# Side-chain recognition between a minibinder and SsaA

The target is the bacterial secretory antigen SsaA, and the binder is a 90-residue minibinder. Every structure and outcome described here reflects a computed view of the interface rather than a laboratory measurement.

Target sequence: MTTTAAPSSNGRSISNGYASGSNLYTSGQCTYYVFDRVGGKIGSTWGNASNWANAAASSGYTVNNTPKVGAIMQTTQGYYGHVAYVEGVNSNGSVRVSEMNYGHGAGVVTSRTISANQAGSYNFIH

Starting binder: ENFFGKDEIKTFTIVKEDKNGKKAPIRFDFFKEDDGETMRYLVYGLKSEKERRDFLDYHEDWLEEVDELFEDFAENGGSFEDLIEKIKKI

The binder's third strand lies alongside a target strand, with backbone hydrogen bonds joining binder M39 to target T113 and binder Y41 to target S111. On one side, binder E33, R40 and L42 meet the target patch formed by Y102, H104 and T110, while a loop brings binder D35 to target Q118 and Y122. On the other, the binder's helix presents D67 for a salt bridge with target R96, and E71 to target N92, S115 and A116.

All mutations are in the binder. Each variant is built from and compared with the working design, the best so far, and only an improvement is carried forward.

## 1. D35L/Y41R

The predicted binding verdict for D35L/Y41R is much worse. In the working design, loop residue D35 hydrogen-bonds to target Q118 and Y122, and strand residue Y41 rests against target R96 and S111. Leucine has no polar side chain to offer, and arginine could bring like charges together near R96. Both are only possibilities, since the variant has no reliable pose.

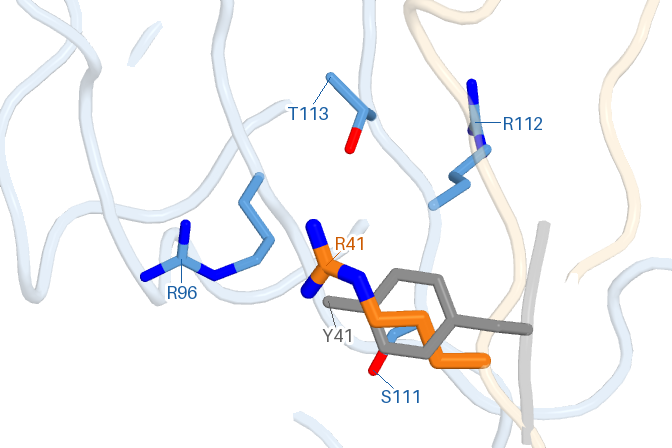
Y41R overlaid on the earlier pose near target R96 and S111, with the old side chain gray, the new one orange and target residues blue. Throughout, dashed lines are the polar contacts of just the one model drawn; the discussion ignores those that don't recur across predictions.

## 2. R40Y/R53E/E71V

Introduce R40Y/R53E/E71V and the prediction is a steep decline in binding. Reversing the charge of helix residue R53 should relieve its repulsion from target R37. However, a rigid ring replaces the flexible R40 beside target Y102 and H104, and valine cannot reproduce the E71 side chain's hydrogen bond to the target A116 backbone. The binder's placement becomes uncertain, and any benefit at position 53 is hidden.

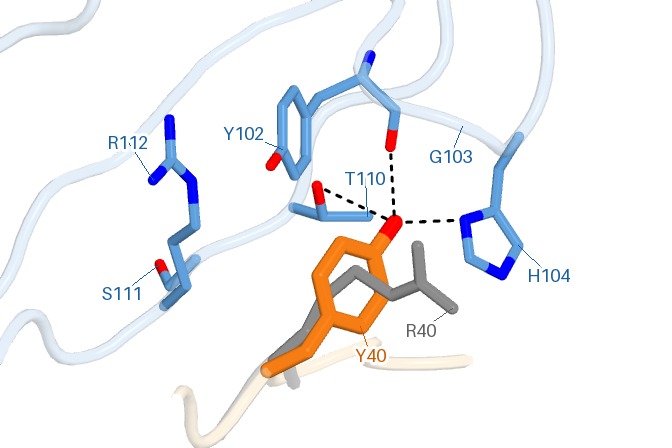
R40Y beside target Y102, H104 and T110.

## 3. D29P/E33N/D67N

D29P/E33N/D67N is expected to weaken the complex greatly. Proline enters the second strand, where D29 only grazes target H104, and removes a backbone hydrogen-bond donor. The asparagines neutralize E33, which bonds to target Y102, and D67, the partner of target R96. Strand distortion and lost charge are both plausible causes, and no dependable pose emerges to distinguish them.

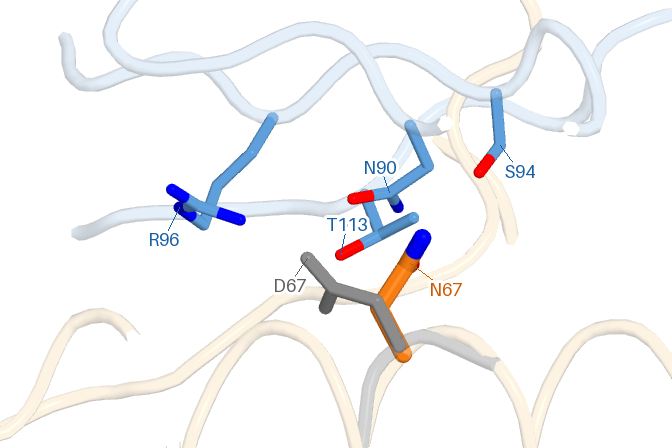
D67N overlaid on the earlier pose among target N90, S94, R96 and T113.

## 4. L56A/F70Y/E71A

With L56A/F70Y/E71A, the complex is predicted to form less readily. All three sit on the helix. Alanine trims L56, which is marginal to the interface, and removes the reach of E71 toward target N92, S115 and A116. Tyrosine adds a hydroxyl where F70 leans on target T113. The helix may lose some of its grip, though the model cannot place it with confidence.

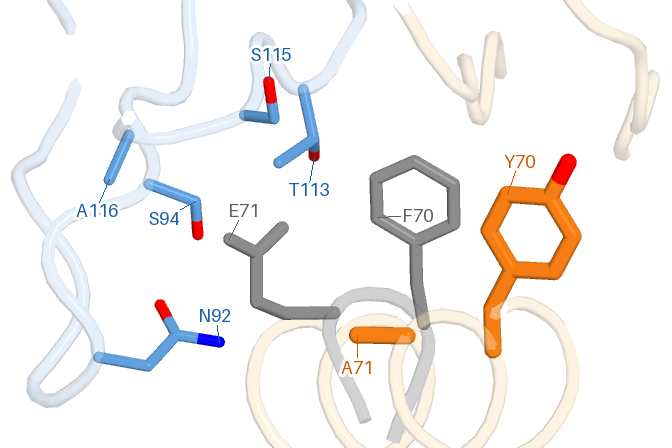
E71A and F70Y near target N92, T113, S115 and A116.

## 5. D35P/Y41N/D67Q

For D35P/Y41N/D67Q, the computed verdict is far poorer binding. Proline constrains the loop facing target Q118, asparagine replaces the ring beside target R96, and glutamine removes the charge that pairs with that arginine. Loop, strand and helix are disturbed together, and without a settled pose the loss cannot be assigned to any one of them.

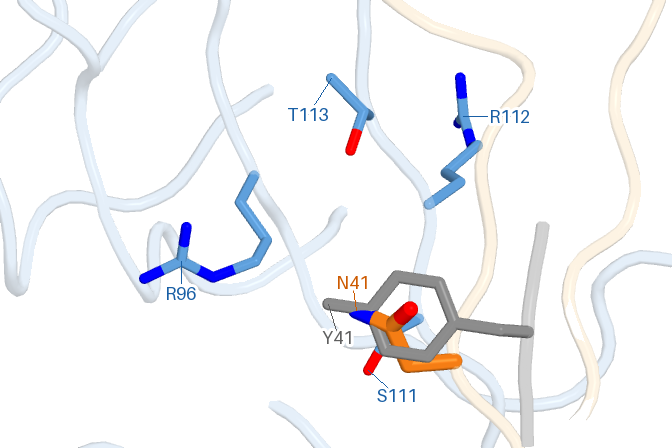
Y41N overlaid on the earlier pose near target R96 and S111.

## 6. Y41T/E49I

Introducing Y41T/E49I gives essentially no shift in predicted binding. Threonine, which suits β-strands, keeps the backbone pairing with target S111 while giving up the ring's contact with target R96. On the helix, I49 meets target V109, whereas E49 lay against target Y33. Binder D67 and F70 also pick up contacts with target N90 and S115, respectively. The ring at 41 appears dispensable here, but the starting sequence remains the working design.

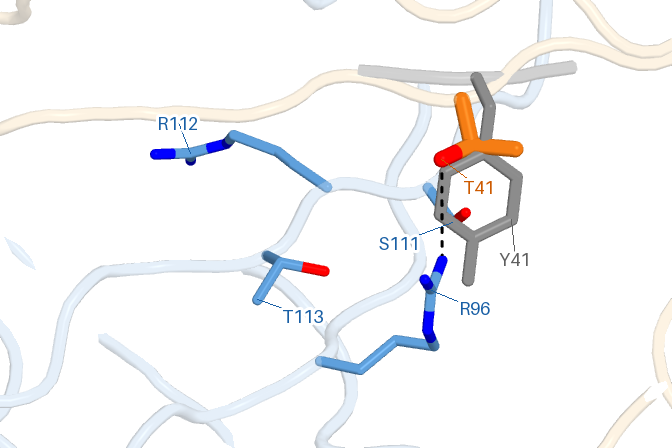
Y41T beside target R96, S111, R112 and T113.

## 7. D35L/Y41N

D35L/Y41N is expected to leave the complex much weaker. The loop again loses its carboxylate near target Q118 and Y122, and asparagine is a poorer strand former than tyrosine or threonine. No trustworthy pose results. Since variant 6 tolerates loss of the ring, suspicion falls on D35L or on asparagine in particular.

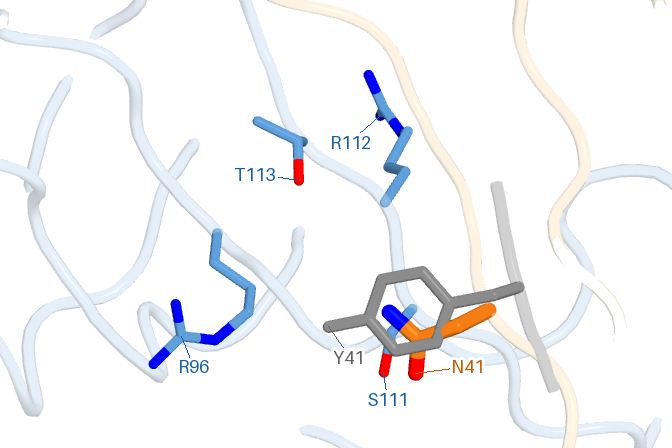
Y41N superposed on the earlier pose alongside target S111, R112 and T113.

## 8. M39Y/R40Y/E49W

If the binder takes on M39Y/R40Y/E49W, the modelled complex forms far less readily. Aromatic rings replace flexible side chains at M39, which pairs with target T113, at R40, beside target Y102 and H104, and at E49, next to target Y33. The added bulk might obstruct the approach of the two strands, although the pose is too uncertain to show a clash.

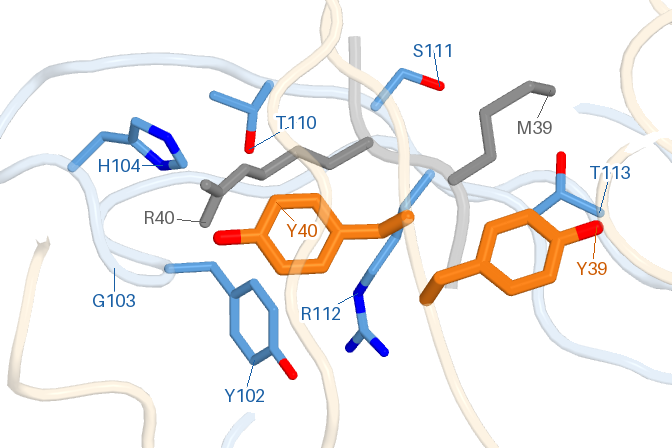
R40Y and M39Y near target Y102, H104, R112 and T113.

## 9. R40L/L42I/E49Y

The verdict on R40L/L42I/E49Y is worse predicted binding. Strand residues R40 and L42 share target H104 and T110 in the working design. Leucine shortens and neutralizes the first, isoleucine moves the branch of the second toward the backbone, and tyrosine adds a ring near target Y33. Greater hydrophobicity is apparently not enough, and the lack of a clear pose leaves the cause open.

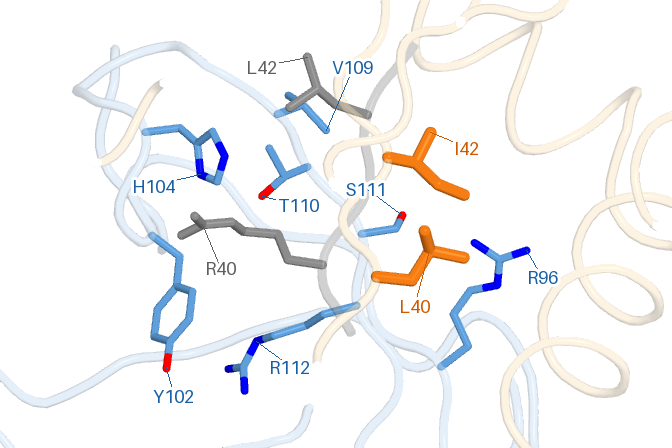
R40L and L42I near target Y102, H104 and T110.

## 10. L42P/E64K/E71D

Introduce L42P/E64K/E71D and binding is predicted to decline. Proline may disrupt the pairing strand where L42 meets target H104 and T110. On the helix, lysine brings positive charge near target R96, which E64 only skirts, and aspartate shortens the acid reaching toward target A116. The variant cannot be placed reliably, so these effects stay entangled.

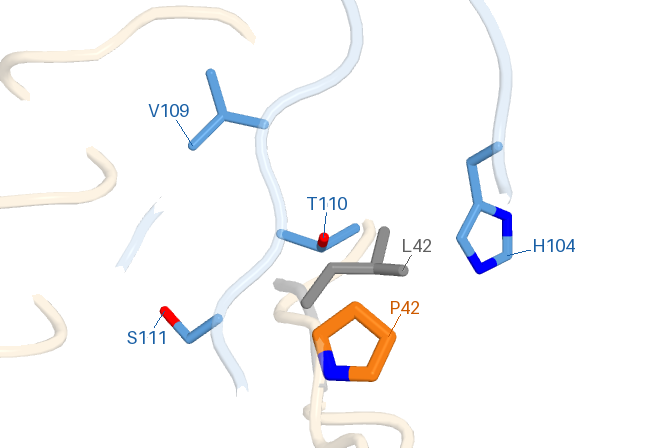
L42P overlaid on the earlier pose near target H104, T110 and S111.

## 11. L56Y/E71Y

L56Y/E71Y is expected to weaken the complex. Both mutations put rings on the helix, one where L56 brushes target S111 and one where E71 fits against target N92, S115 and A116. That small polar site may suit a carboxylate better than a ring, but there is no firm pose to confirm it.

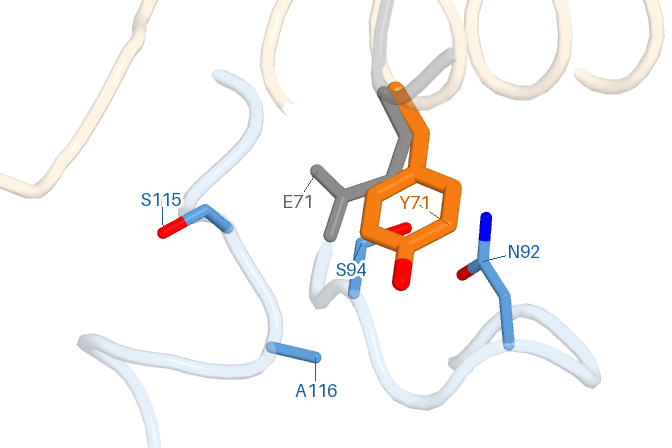
E71Y overlaid on the earlier pose near target N92, S115 and A116.

## 12. G36M/M39I/E71K

After G36M/M39I/E71K, the complex is predicted to form much less readily. Methionine removes glycine's backbone freedom at the start of the third strand, near target Q118, and isoleucine adds branching where M39 pairs with target T113. Lysine turns the hydrogen-bond acceptor facing target A116 into a donor. Any of these could explain the loss, and the binder's position is again unresolved.

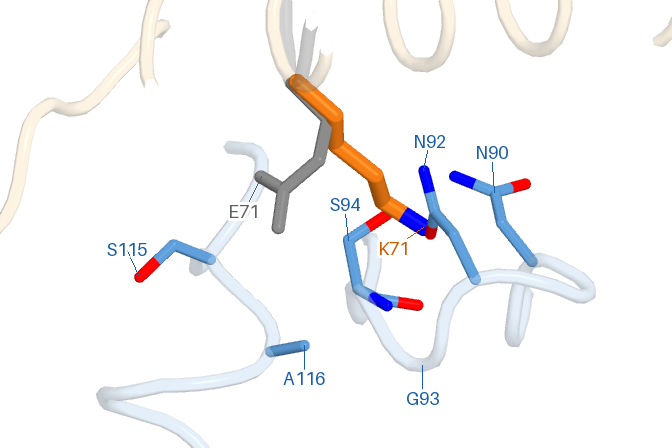
E71K overlaid on the earlier pose near target N92, S94, S115 and A116.

## 13. E33F/D35N/L42I

Predicted binding with E33F/D35N/L42I is much worse. Phenylalanine cannot make the hydrogen bond from E33 to target Y102, asparagine neutralizes the loop near target Q118 and Y122, and isoleucine reshapes the contact with target H104. No convincing pose remains. Every variant that replaces D35 has fared very poorly, although always in company with other mutations.

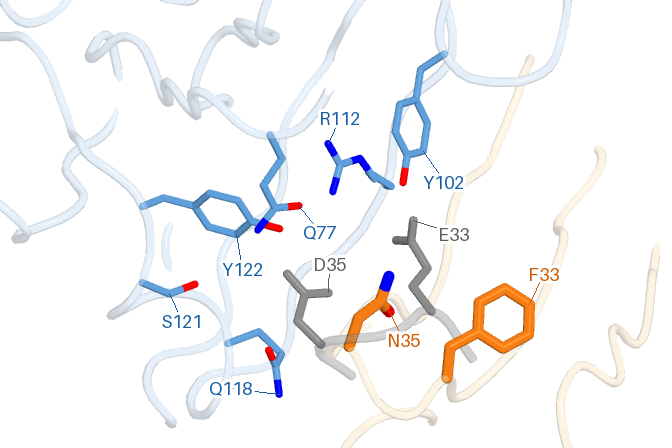
E33F and D35N overlaid on the earlier pose near target Y102, Q118 and Y122.

## 14. M39Q/R40M

Introduce M39Q/R40M and the model shows an improvement in binding. The pose shifts. Q39 lies against target R112 and hydrogen-bonds to the target T113 backbone, while M40 leaves the old R40 site and lightly touches target residues 111 to 113. Binder Y41 takes over target Y102 and H104, and backbone pairing with target S111 passes from binder Y41 to L42. Binder E33 loses its bond to target Y102, and binder T38 its contact with target R112.

The strand appears to have slipped into a new register, perhaps helped by flexible, unbranched side chains. Both mutations enter the working design, with neither individually credited.

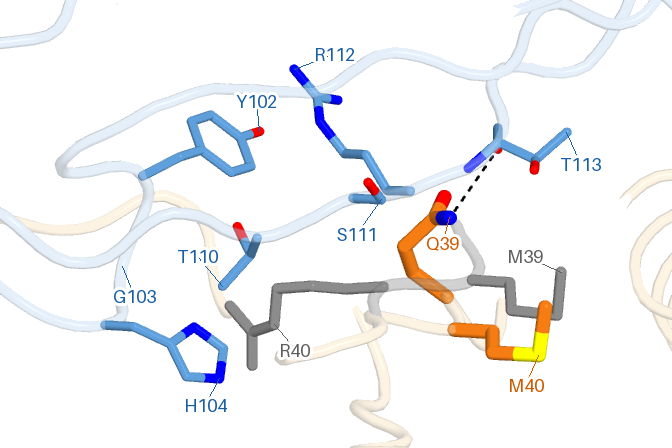
R40M and M39Q near target Y102, H104, S111, R112 and T113.

## 15. E1D/L56M/A74V

E1D/L56M/A74V is expected to strengthen the complex. Helix position 56, which now faces target E87, keeps that contact as methionine. Neither the terminal position 1 nor helix position 74 touches the target steadily before or after, and binder Y44 loses contact with target S111. The contacts do not explain the gain. All three mutations are carried forward.

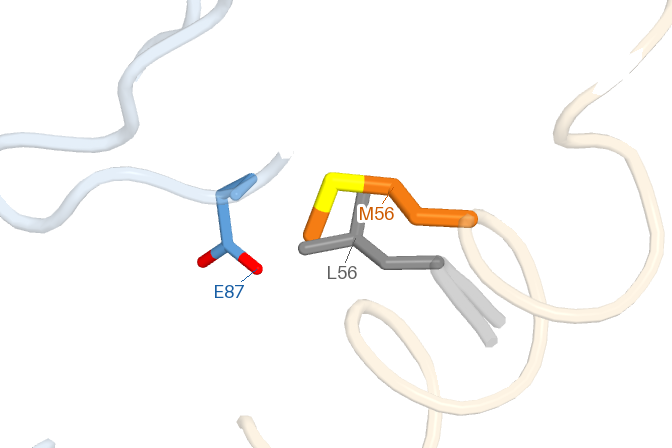
L56M beside target E87.

## 16. Y41R/E49D/E71D

With Y41R/E49D/E71D, the complex should form more readily, according to the prediction. The pose moves again. Where Y41 rested on target Y102, H104 and R112, R41 hydrogen-bonds to the backbone of target Y102 and G103 and lies against target T110. Arginine's long reach and donor groups suit backbone carbonyls. D71 keeps the bond to target N92, trades the one to S94 for close contact, and adds contact with S115 and a bond to the A116 backbone. D49 leaves target Y33 and comes near the like charge of target D36.

Binder F4, F31 and E33 gather on target Y102, while binder D29 and F31 release target H104 and binder E64 releases target S91. All three mutations join the working design. Y41R and E71D both appeared in losing variants earlier, so their value may depend on the accompanying mutations and, at 41, on the register, which now points the side chain away from target R96.

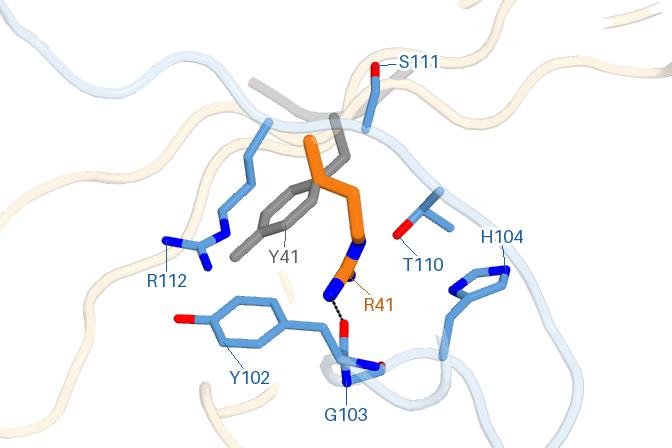
Y41R near target Y102, G103, H104 and T110.

## 17. D29E/E37R/L42M

The computed verdict for D29E/E37R/L42M is improved binding. Glutamate's extra methylene turns a glancing contact with target H104 into a hydrogen bond. At the start of the third strand, binder R37 keeps the contact E37 made with target Q118 and extends to hydrogen-bond with target Q77 and Y122. M42 preserves backbone pairing with target S111 and adds close contact there, while binder R41 settles against target H104. Longer side chains seem to bridge gaps along the interface, and the three are kept together.

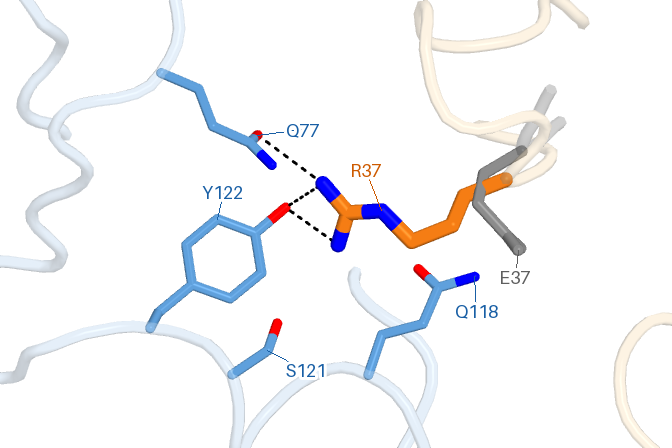
E37R among target Q77, Q118, S121 and Y122.

## 18. G5K/E33D

Introducing G5K/E33D leaves predicted binding about where it was. Loop residue K5 just reaches target G103 and H104, where glycine made no steady contact. The shorter D33 loses both the hydrogen bond to target Y102 and the salt bridge with target R112. Binder R37 gives up its bonds to target Q77 and Y122, while binder D35 gains one to Q77. The contacts do not fully explain why these losses cost so little. The working design is unchanged.

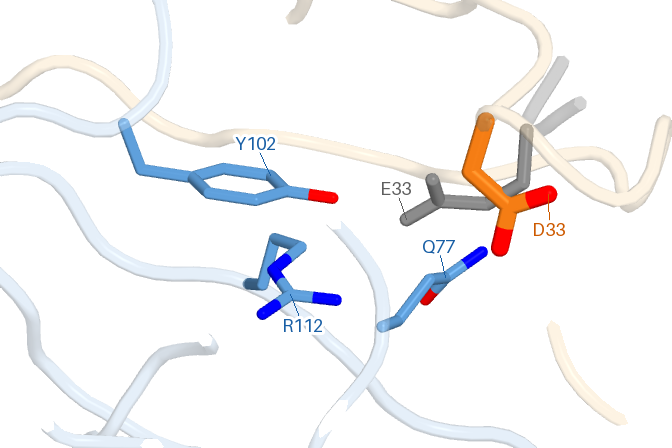
E33D near target Q77, Y102 and R112.

## 19. D67Q/E75K

D67Q/E75K is expected to weaken the complex. On the helix, Q67 hydrogen-bonds to target N90, S94 and R96 but lacks the salt bridge with R96 and the bond to target T113. K75 loses the faint contact of E75 with target N117. Binder E64 gains a bond to target N90, while binder Q39 loses its bond to target R112, E68 its bond to target S91, and M42 its snug fit on target S111. Neutral hydrogen bonds may be a poor substitute for the charge pair, though E75K could contribute. Neither mutation is kept.

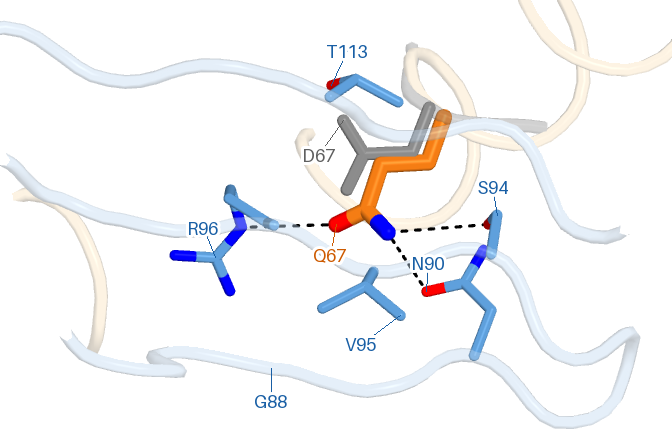
D67Q among target N90, S94, R96 and T113.

## What SsaA asks of a binder

The best design is variant 17, with a confidently modelled interface and far better predicted binding than the start. It carries E1D/D29E/E37R/M39Q/R40M/Y41R/L42M/E49D/L56M/E71D/A74V.

Final binder: DNFFGKDEIKTFTIVKEDKNGKKAPIRFEFFKEDDGRTQMRMVYGLKSDKERRDFMDYHEDWLEEVDELFDDFVENGGSFEDLIEKIKKI

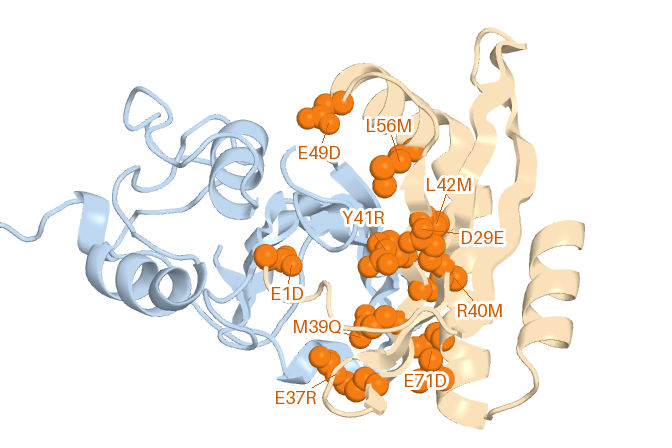
The final complex, with the target pale blue, the binder pale orange and side chains that differ from the start as orange spheres.

The predictions favor a binder strand paired with the target's, here through the backbones of M40 and M42 against target T113 and S111. Flexible, unbranched side chains suit these positions. Around them, long polar residues supply hydrogen bonds: binder R41 to the target Y102 backbone, Q39 to target R112 and Q118, R37 to target Q77 and Y122, and E29 to target H104. Binder F3 and F31 give target Y102 aromatic partners. Binder E33 also bonds there, although a variant that shortens it holds level.

On the helix, the predictions favor an acid at 67 opposite target R96 and a short acid at 71 beside target N92, S115 and A116. Binder M56 covers target E87 and R96, while F70 and V74 rest on target T113 and S115, respectively.

They disfavor variants that neutralize D67, remove the acid at 71, replace D35, or put proline in a strand or a ring at 40. These lessons come from combined mutations, many tested only in the starting pose, so each needs rechecking whenever the strand changes register.